Designing a minibinder for 4-hydroxy-tetrahydrodipicolinate synthase

The binder covers a mostly helical surface of 4-hydroxy-tetrahydrodipicolinate synthase from Novosphingobium aromaticivorans, where nonpolar side chains lie among charged ones.

Target sequence: MFSGSIPALVTPFRDGAFDEKAFRRLVDWQIENGSSALVPCGTTGEASTLSNAEHHRVIEVCVEQAAGRVPVIAGCGSNDTMNALLHMNFSKKCGAQAALCVAPYYNRPSQAGIIAHFSYLAEHNDLPIVLYNVPGRTVTDILPETVCELAKRYPDKIIGIKDASGDLSRVTDHRMGIGKHFCQLSGDDELALPANAAGAVGCISVTANVAPRLCADFQAACAANDLEKARELNDKLYPLHYAMFEDASPGPVKYALSRVFADINEDLRLPMVPCNEAARKAVDAALVHAGLLELA

Starting binder, 74 residues: MSKKDKKNRKKLLKKAKDMLEVYEAELEKETKKFNKGKANGDVTDEDEQDYENFKKWAERMIEITKEIIEELES

Predicted complex (target, then binder):
Amino acid sequence: MFSGSIPALVTPFRDGAFDEKAFRRLVDWQIENGSSALVPCGTTGEASTLSNAEHHRVIEVCVEQAAGRVPVIAGCGSNDTMNALLHMNFSKKCGAQAALCVAPYYNRPSQAGIIAHFSYLAEHNDLPIVLYNVPGRTVTDILPETVCELAKRYPDKIIGIKDASGDLSRVTDHRMGIGKHFCQLSGDDELALPANAAGAVGCISVTANVAPRLCADFQAACAANDLEKARELNDKLYPLHYAMFEDASPGPVKYALSRVFADINEDLRLPMVPCNEAARKAVDAALVHAGLLELA
Amino acid sequence: MSKKDKKNRKKLLKKAKDMLEVYEAELEKETKKFNKGKANGDVTDEDEQDYENFKKWAERMIEITKEIIEELES
Repeated sequence: MFSGSIPALVTPFRDGAFDEKAFRRLVDWQIENGSSALVPCGTTGEASTLSNAEHHRVIEVCVEQAAGRVPVIAGCGSNDTMNALLHMNFSKKCGAQAALCVAPYYNRPSQAGIIAHFSYLAEHNDLPIVLYNVPGRTVTDILPETVCELAKRYPDKIIGIKDASGDLSRVTDHRMGIGKHFCQLSGDDELALPANAAGAVGCISVTANVAPRLCADFQAACAANDLEKARELNDKLYPLHYAMFEDASPGPVKYALSRVFADINEDLRLPMVPCNEAARKAVDAALVHAGLLELA
Repeated sequence: MSKKDKKNRKKLLKKAKDMLEVYEAELEKETKKFNKGKANGDVTDEDEQDYENFKKWAERMIEITKEIIEELES
């Protein structure tokens, strides 16, 4: 269903509120520069500090601005199953094409609990689900056998995974257990090249926020089996992938956007704060390396 | 429908009803703020457009929320 370069969109803020004008501009820019789908209100979108009303506002604006040019995969995950389902119901009504649902975090459900959570979501809403596994943030790992069980049980509802486990062998585990049709998207920019080689079809990317054309060209090279071009583009992008996490995300990527767009600031919500000096230097150097910034 | 499913549906219904109250309160609050600004001569053309965009969005969210509530109650 989904492939290619897909930004995990930031949520811009101005004067403590959602900066809708900036966000609409970013949506257009992403589409014009080759992004194949959009993810509002994921981790990079600071969903954890949005009120439910703000969450739904950002999704609605994303869908409206995209205007059917690309699909919207709305961030709907929660560690409260009913809250995730609330987000999914609103996202469907707003016109999103799928939901990105992170594994429940902090409360640390068992694999049986993870199955119960996603089974309930699949059974009570028509919006297709992309699972999101990111143990480093959640302390919850959707094991390959759990992914496979969910996808087999709900083949029309649980359609793919954003995998940020760091374990590249899982791409093959999921292919063997589910089949080639299962939509596998990398959640680690720096691992997207080998993930694509193993059968992933795209990346839900932090770096794509600031480098949409390069990230799109990289995914196109992978899809064409042009490994020489893919490695060249990966080399160009790799310092950005690192710089995005030199300090706590999404501080670095918001800083990077403020360097590329004069009218987009780096405002964050507590407990996120502007990134440190080391990250600012790394971002500037990485933007120059990628040809996205010229220093005088 | 199982006893567990009825309990979960009731919880979701409450969350949806809470959202309806939020959207209605935000619309009322921003409308009062806009009308006060208009009465005081403090509204620019941009402020008026921002209010109309907000009103359109809030009314859409209220409509969507009522649809969700109706579906959950059926």

The target's Met82, Leu85, Leu86 and Phe90 form a hydrophobic patch, with Arg57, Glu60, Asp80 and Lys93 nearby. Below, changed residues are the binder's, and the partners they touch are the target's. All structures and effects on binding here are computed, and none is measured.

What happens when N8L and A16Y in the first helix join W57Q in the second? Asn8 rests on Met82 and Tyr120, Ala16 grazes Leu86, and Trp57 lies against Arg57 and Glu60.

The mutant ranks worse than the starting design. Leu8 adds Leu85, Tyr16 hydrogen-bonds to the target's backbone, and Gln57 bonds to Arg24 and Glu60, but the binder's Lys15 loses its salt bridge to Asp80. That loss, or the missing aromatic ring, may outweigh the gains.

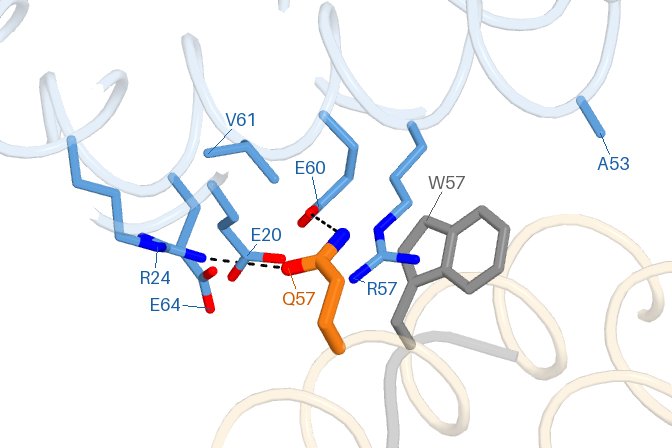
W57Q near target Arg24, Arg57 and Glu60, with the old side chain gray, the new one orange and target residues blue. Only one of the repeated predictions is pictured each time, with dashes for its possible hydrogen bonds; a bond that most other predictions lack is treated as absent in the text.

How does W57D alone fare, replacing the ring that covers Arg57 and Glu60?

It scores far below the start. Asp57 sits near Glu20, Glu60 and Glu64, so charge repulsion probably compounds the lost packing.

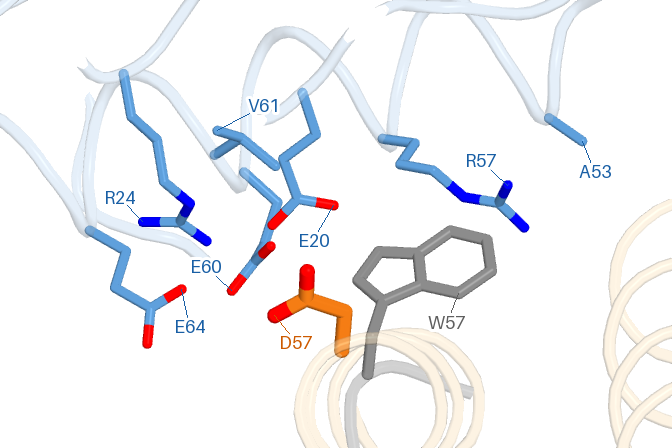
W57D among target Glu20, Arg57, Glu60 and Glu64.

What about K15Q, Y23M and E71L? In the first helix, Lys15 pairs with Asp80 and touches Met82, Asn83 and Leu86, while Tyr23 meets Ala53, His56 and Phe90. In the second, Glu71 pairs with Lys93.

The combination is predicted to be strongly deleterious. No reliable binding geometry emerges, perhaps because salt bridges and aromatic packing disappear together.

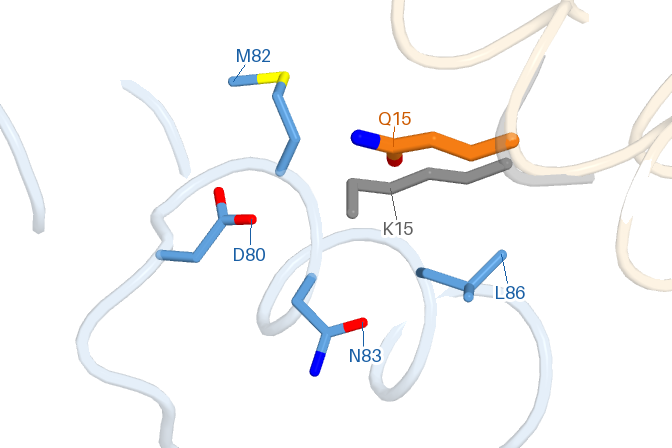
K15Q, overlaid on the earlier design's pose, near target Asp80, Met82, Asn83 and Leu86.

What does D5E do in the first helix, where Asp5 only brushes Tyr120 and His124?

It is predicted to be neutral and is not kept. The longer Glu5 hydrogen-bonds to both, but such bonds may offer little over bonds to water.

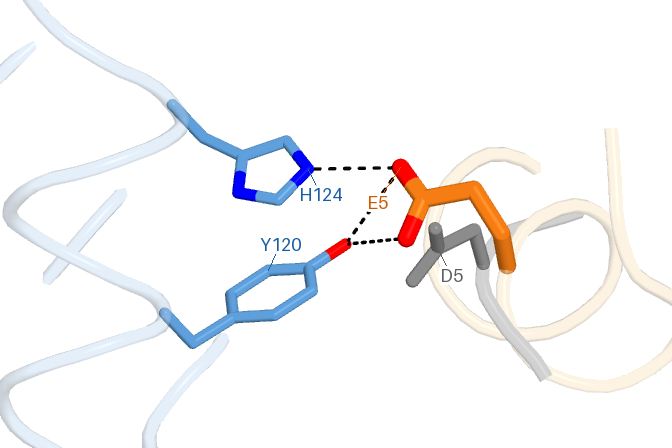
D5E beside target Tyr120 and His124.

How does E71I compare, given Glu71's salt bridge to Lys93?

It ranks worse. Ile71 hardly reaches Lys93, and the binder's Ile68 loses contact with that lysine too. The charge pair may help hold Lys93 in place.

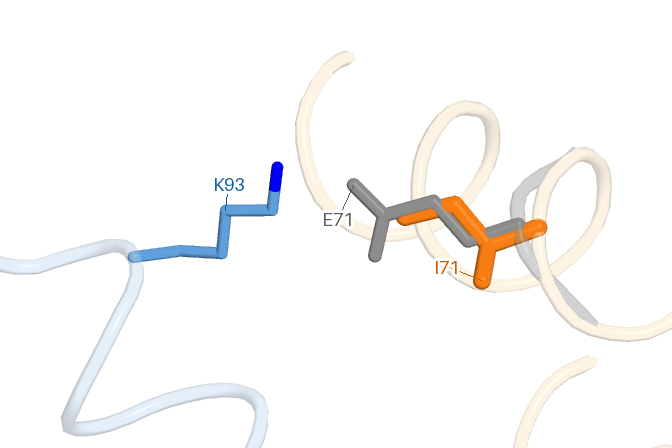
E71I beside target Lys93.

What follows from I64N, where the second helix's Ile64 presses against Phe90 and Lys93?

The mutant scores below the running best. Asn64 keeps Lys93 but loses Phe90, suggesting that the ring needs a nonpolar partner.

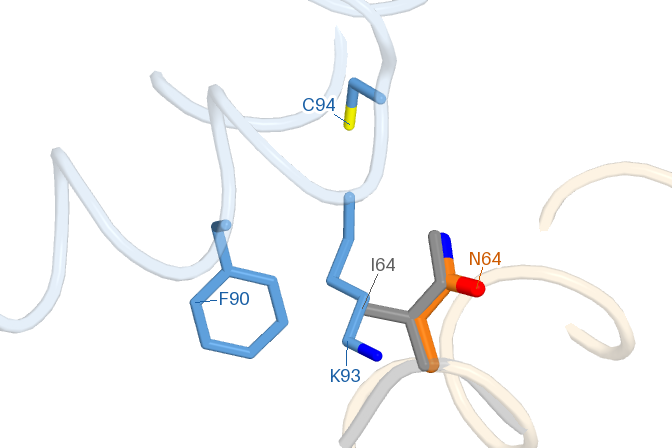
I64N near target Phe90, Lys93 and Cys94.

And I64D, at that same contact with Phe90 and Lys93?

This ranks far worse than the running best. Asp64 also retains only Lys93. Stripping water from a charged group probably costs more than from an amide, even with a lysine nearby.

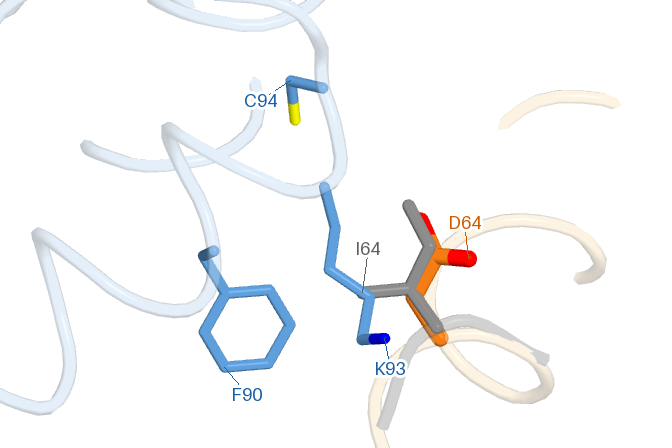
I64D near target Phe90, Lys93 and Cys94.

What of I68S, one turn along, where Ile68 nestles against Asn89, Phe90 and Lys93?

The prediction is strongly deleterious. The binder cannot be placed with confidence, plausibly because small, polar serine leaves a hydrophobic site unfilled.

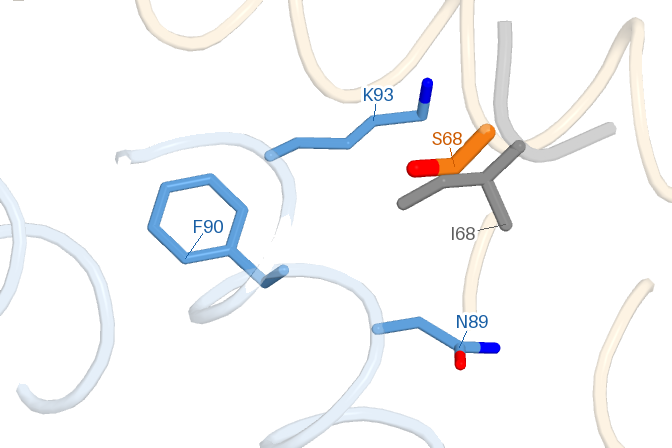
I68S near target Asn89, Phe90 and Lys93.

How do K11L, E67Y and E71N fare together? Lys11 in the first helix pairs with Asp80 and touches Met82, while Glu67 and Glu71 in the second pair with Lys93.

They score far below the running best. Leu11 still touches Met82 and Tyr67 lies on Lys93, but Asn71 has no lasting partner. Packing apparently cannot replace the lost salt bridges.

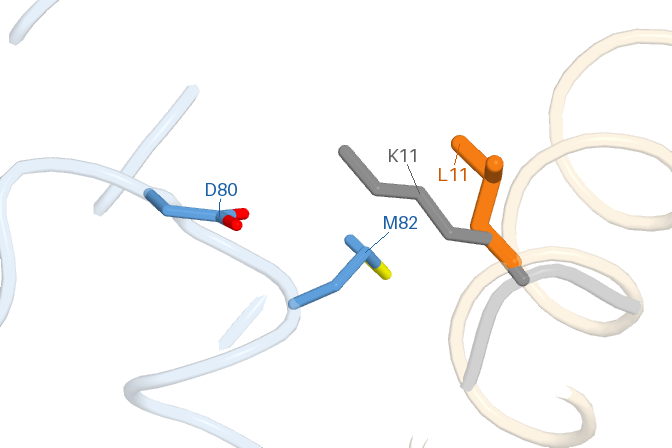
K11L beside target Asp80 and Met82.

What comes of T65D, E67A and I68V in the second helix? Thr65 touches Phe90, Glu67 pairs with Lys93, and Ile68 contacts both targets and Asn89.

The mutant ranks far worse, and its placement is uncertain. A charge beside Phe90, a missing salt bridge and a smaller side chain could each contribute.

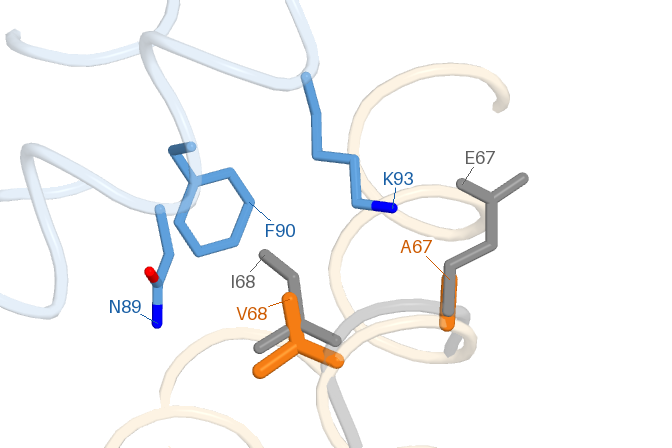
I68V and E67A, overlaid on the earlier design's pose, near target Asn89, Phe90 and Lys93.

Where do L12I, R60Q and E71P lead? Leu12 in the first helix meets Leu85 and Leu86. In the second, Arg60 pairs with Glu60 and bonds to Lys93's backbone, while Glu71 pairs with Lys93.

The result scores far below the running best. Ile12 adds Met82, but Gln60 scarcely reaches Glu60 and Pro71 holds no partner. Lost salt bridges are a likely cause, and proline may also distort the helix.

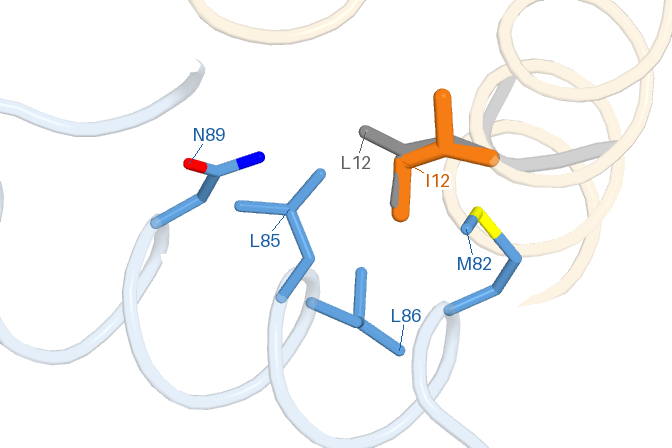
L12I among target Met82, Leu85, Leu86 and Asn89.

What about K11S, N53H and I68L? Lys11 engages Asp80 and Met82, Asn53 in the second helix has no stable partner, and Ile68 meets Asn89, Phe90 and Lys93.

The set is predicted to be deleterious. His53 bonds to Arg24, but Ser11 loses Asp80 and Leu68 merely skims Leu86 and Asn89. Shape may matter at position 68, though this mutant does not isolate it.

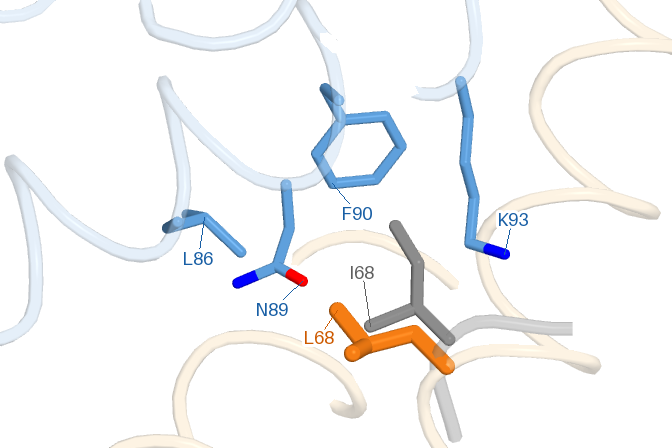
I68L among target Leu86, Asn89, Phe90 and Lys93.

What does F54D do, where Phe54 in the second helix makes no lasting target contact?

It ranks better and becomes the running best. Asp54 only grazes Arg57, so direct contacts explain little. Attraction between their opposite charges is a plausible reason.

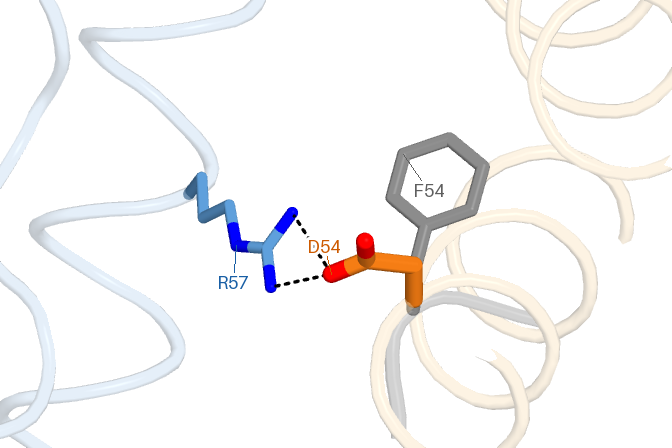
F54D beside target Arg57.

With Asp54 carried forward, how do K15M, W57F and T65S fare? Lys15 pairs with Asp80 and lies along Met82, Asn83 and Leu86, Trp57 rests on Arg57, and Thr65 touches Phe90.

The mutant scores above the running best and replaces it. Met15 keeps the packing without the salt bridge, Phe57 meets His56, Arg57 and Glu60, and Ser65 just brushes Phe90. The binder's Lys11 regains its bridge to Asp80, absent in the preceding model. Better nonpolar fit may help, but no single change can be credited.

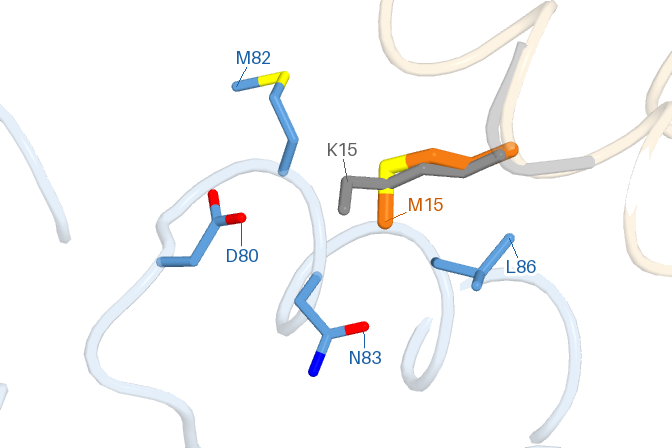
K15M near target Asp80, Met82, Asn83 and Leu86.

What happens on adding K11Y, F57D and M61T? Lys11 engages Asp80 and Met82, Phe57 covers His56, Arg57 and Glu60, and Met61 in the second helix touches Glu60 and Phe90.

This ranks far worse. Tyr11 hydrogen-bonds to Asp80 and Thr61 to Glu60, while Asp57 pairs with Arg57 but approaches Glu20 and Glu64. The binder's Met19 and Tyr23 lose Phe90, and Asp54 loses the bridge to Arg57 it makes in the running best. Repulsion and lost packing again seem likely.

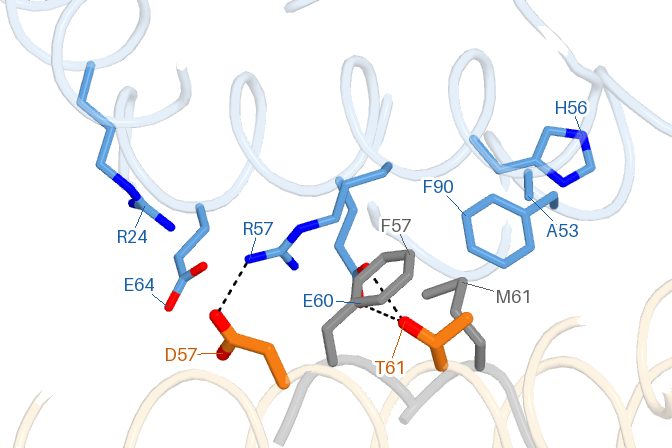
F57D and M61T near target His56, Arg57, Glu60, Glu64 and Phe90.

How do N8I, D54W and I68Y compare? Asn8 touches Met82 and Tyr120, Asp54 pairs with Arg57, and Ile68 meets Asn89, Phe90 and Lys93.

They are predicted to be strongly deleterious. Ile8 keeps the same partners, Trp54 hardly touches Arg57, and Tyr68 shifts to Leu86 and Asn89. The binder's Lys11 loses Asp80, and its Leu12 trades Leu86 for Met82. Lost charge pairs and an oversized residue at 68 may be responsible.

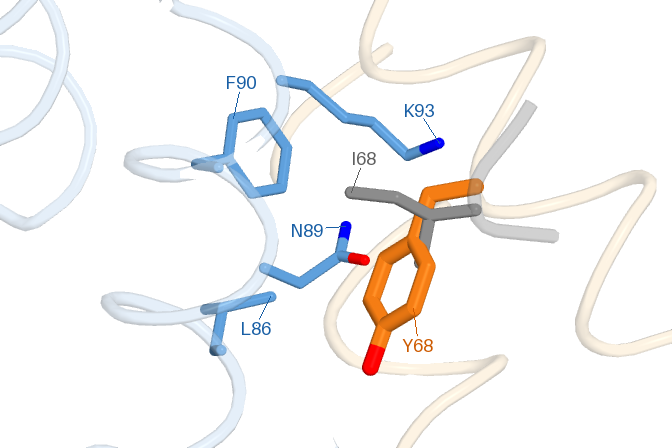
I68Y among target Leu86, Asn89, Phe90 and Lys93.

The best design overall carries K15M, F54D, W57F and T65S, and ranks better than the start, with a confidently predicted interface.

Final sequence: MSKKDKKNRKKLLKMAKDMLEVYEAELEKETKKFNKGKANGDVTDEDEQDYENDKKFAERMIEISKEIIEELES

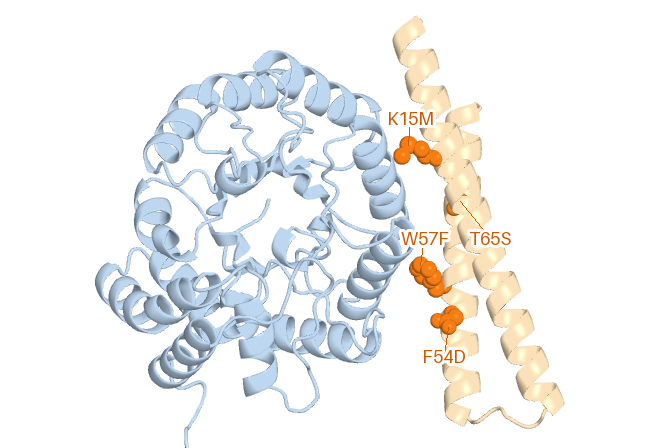
The final complex, with the target pale blue, the binder pale orange and the changed side chains as orange spheres.

The predictions favor a nonpolar center: binder Leu12 and Met15 against target Leu86, and binder Met19, Tyr23, Met61, Ile64 and Ile68 around target Phe90. They also favor an aromatic ring at binder position 57. Around that center they favor complementary charges, pairing binder Lys11 with target Asp80, Asp54 with target Arg57, Arg60 with target Glu60, and Glu67 and Glu71 with target Lys93.

They disfavor aspartate at binder position 57, small polar residues at 64 or 68, and giving up the acid at 71. Extra hydrogen bonds at the edge, as at position 5, bring no predicted gain by themselves.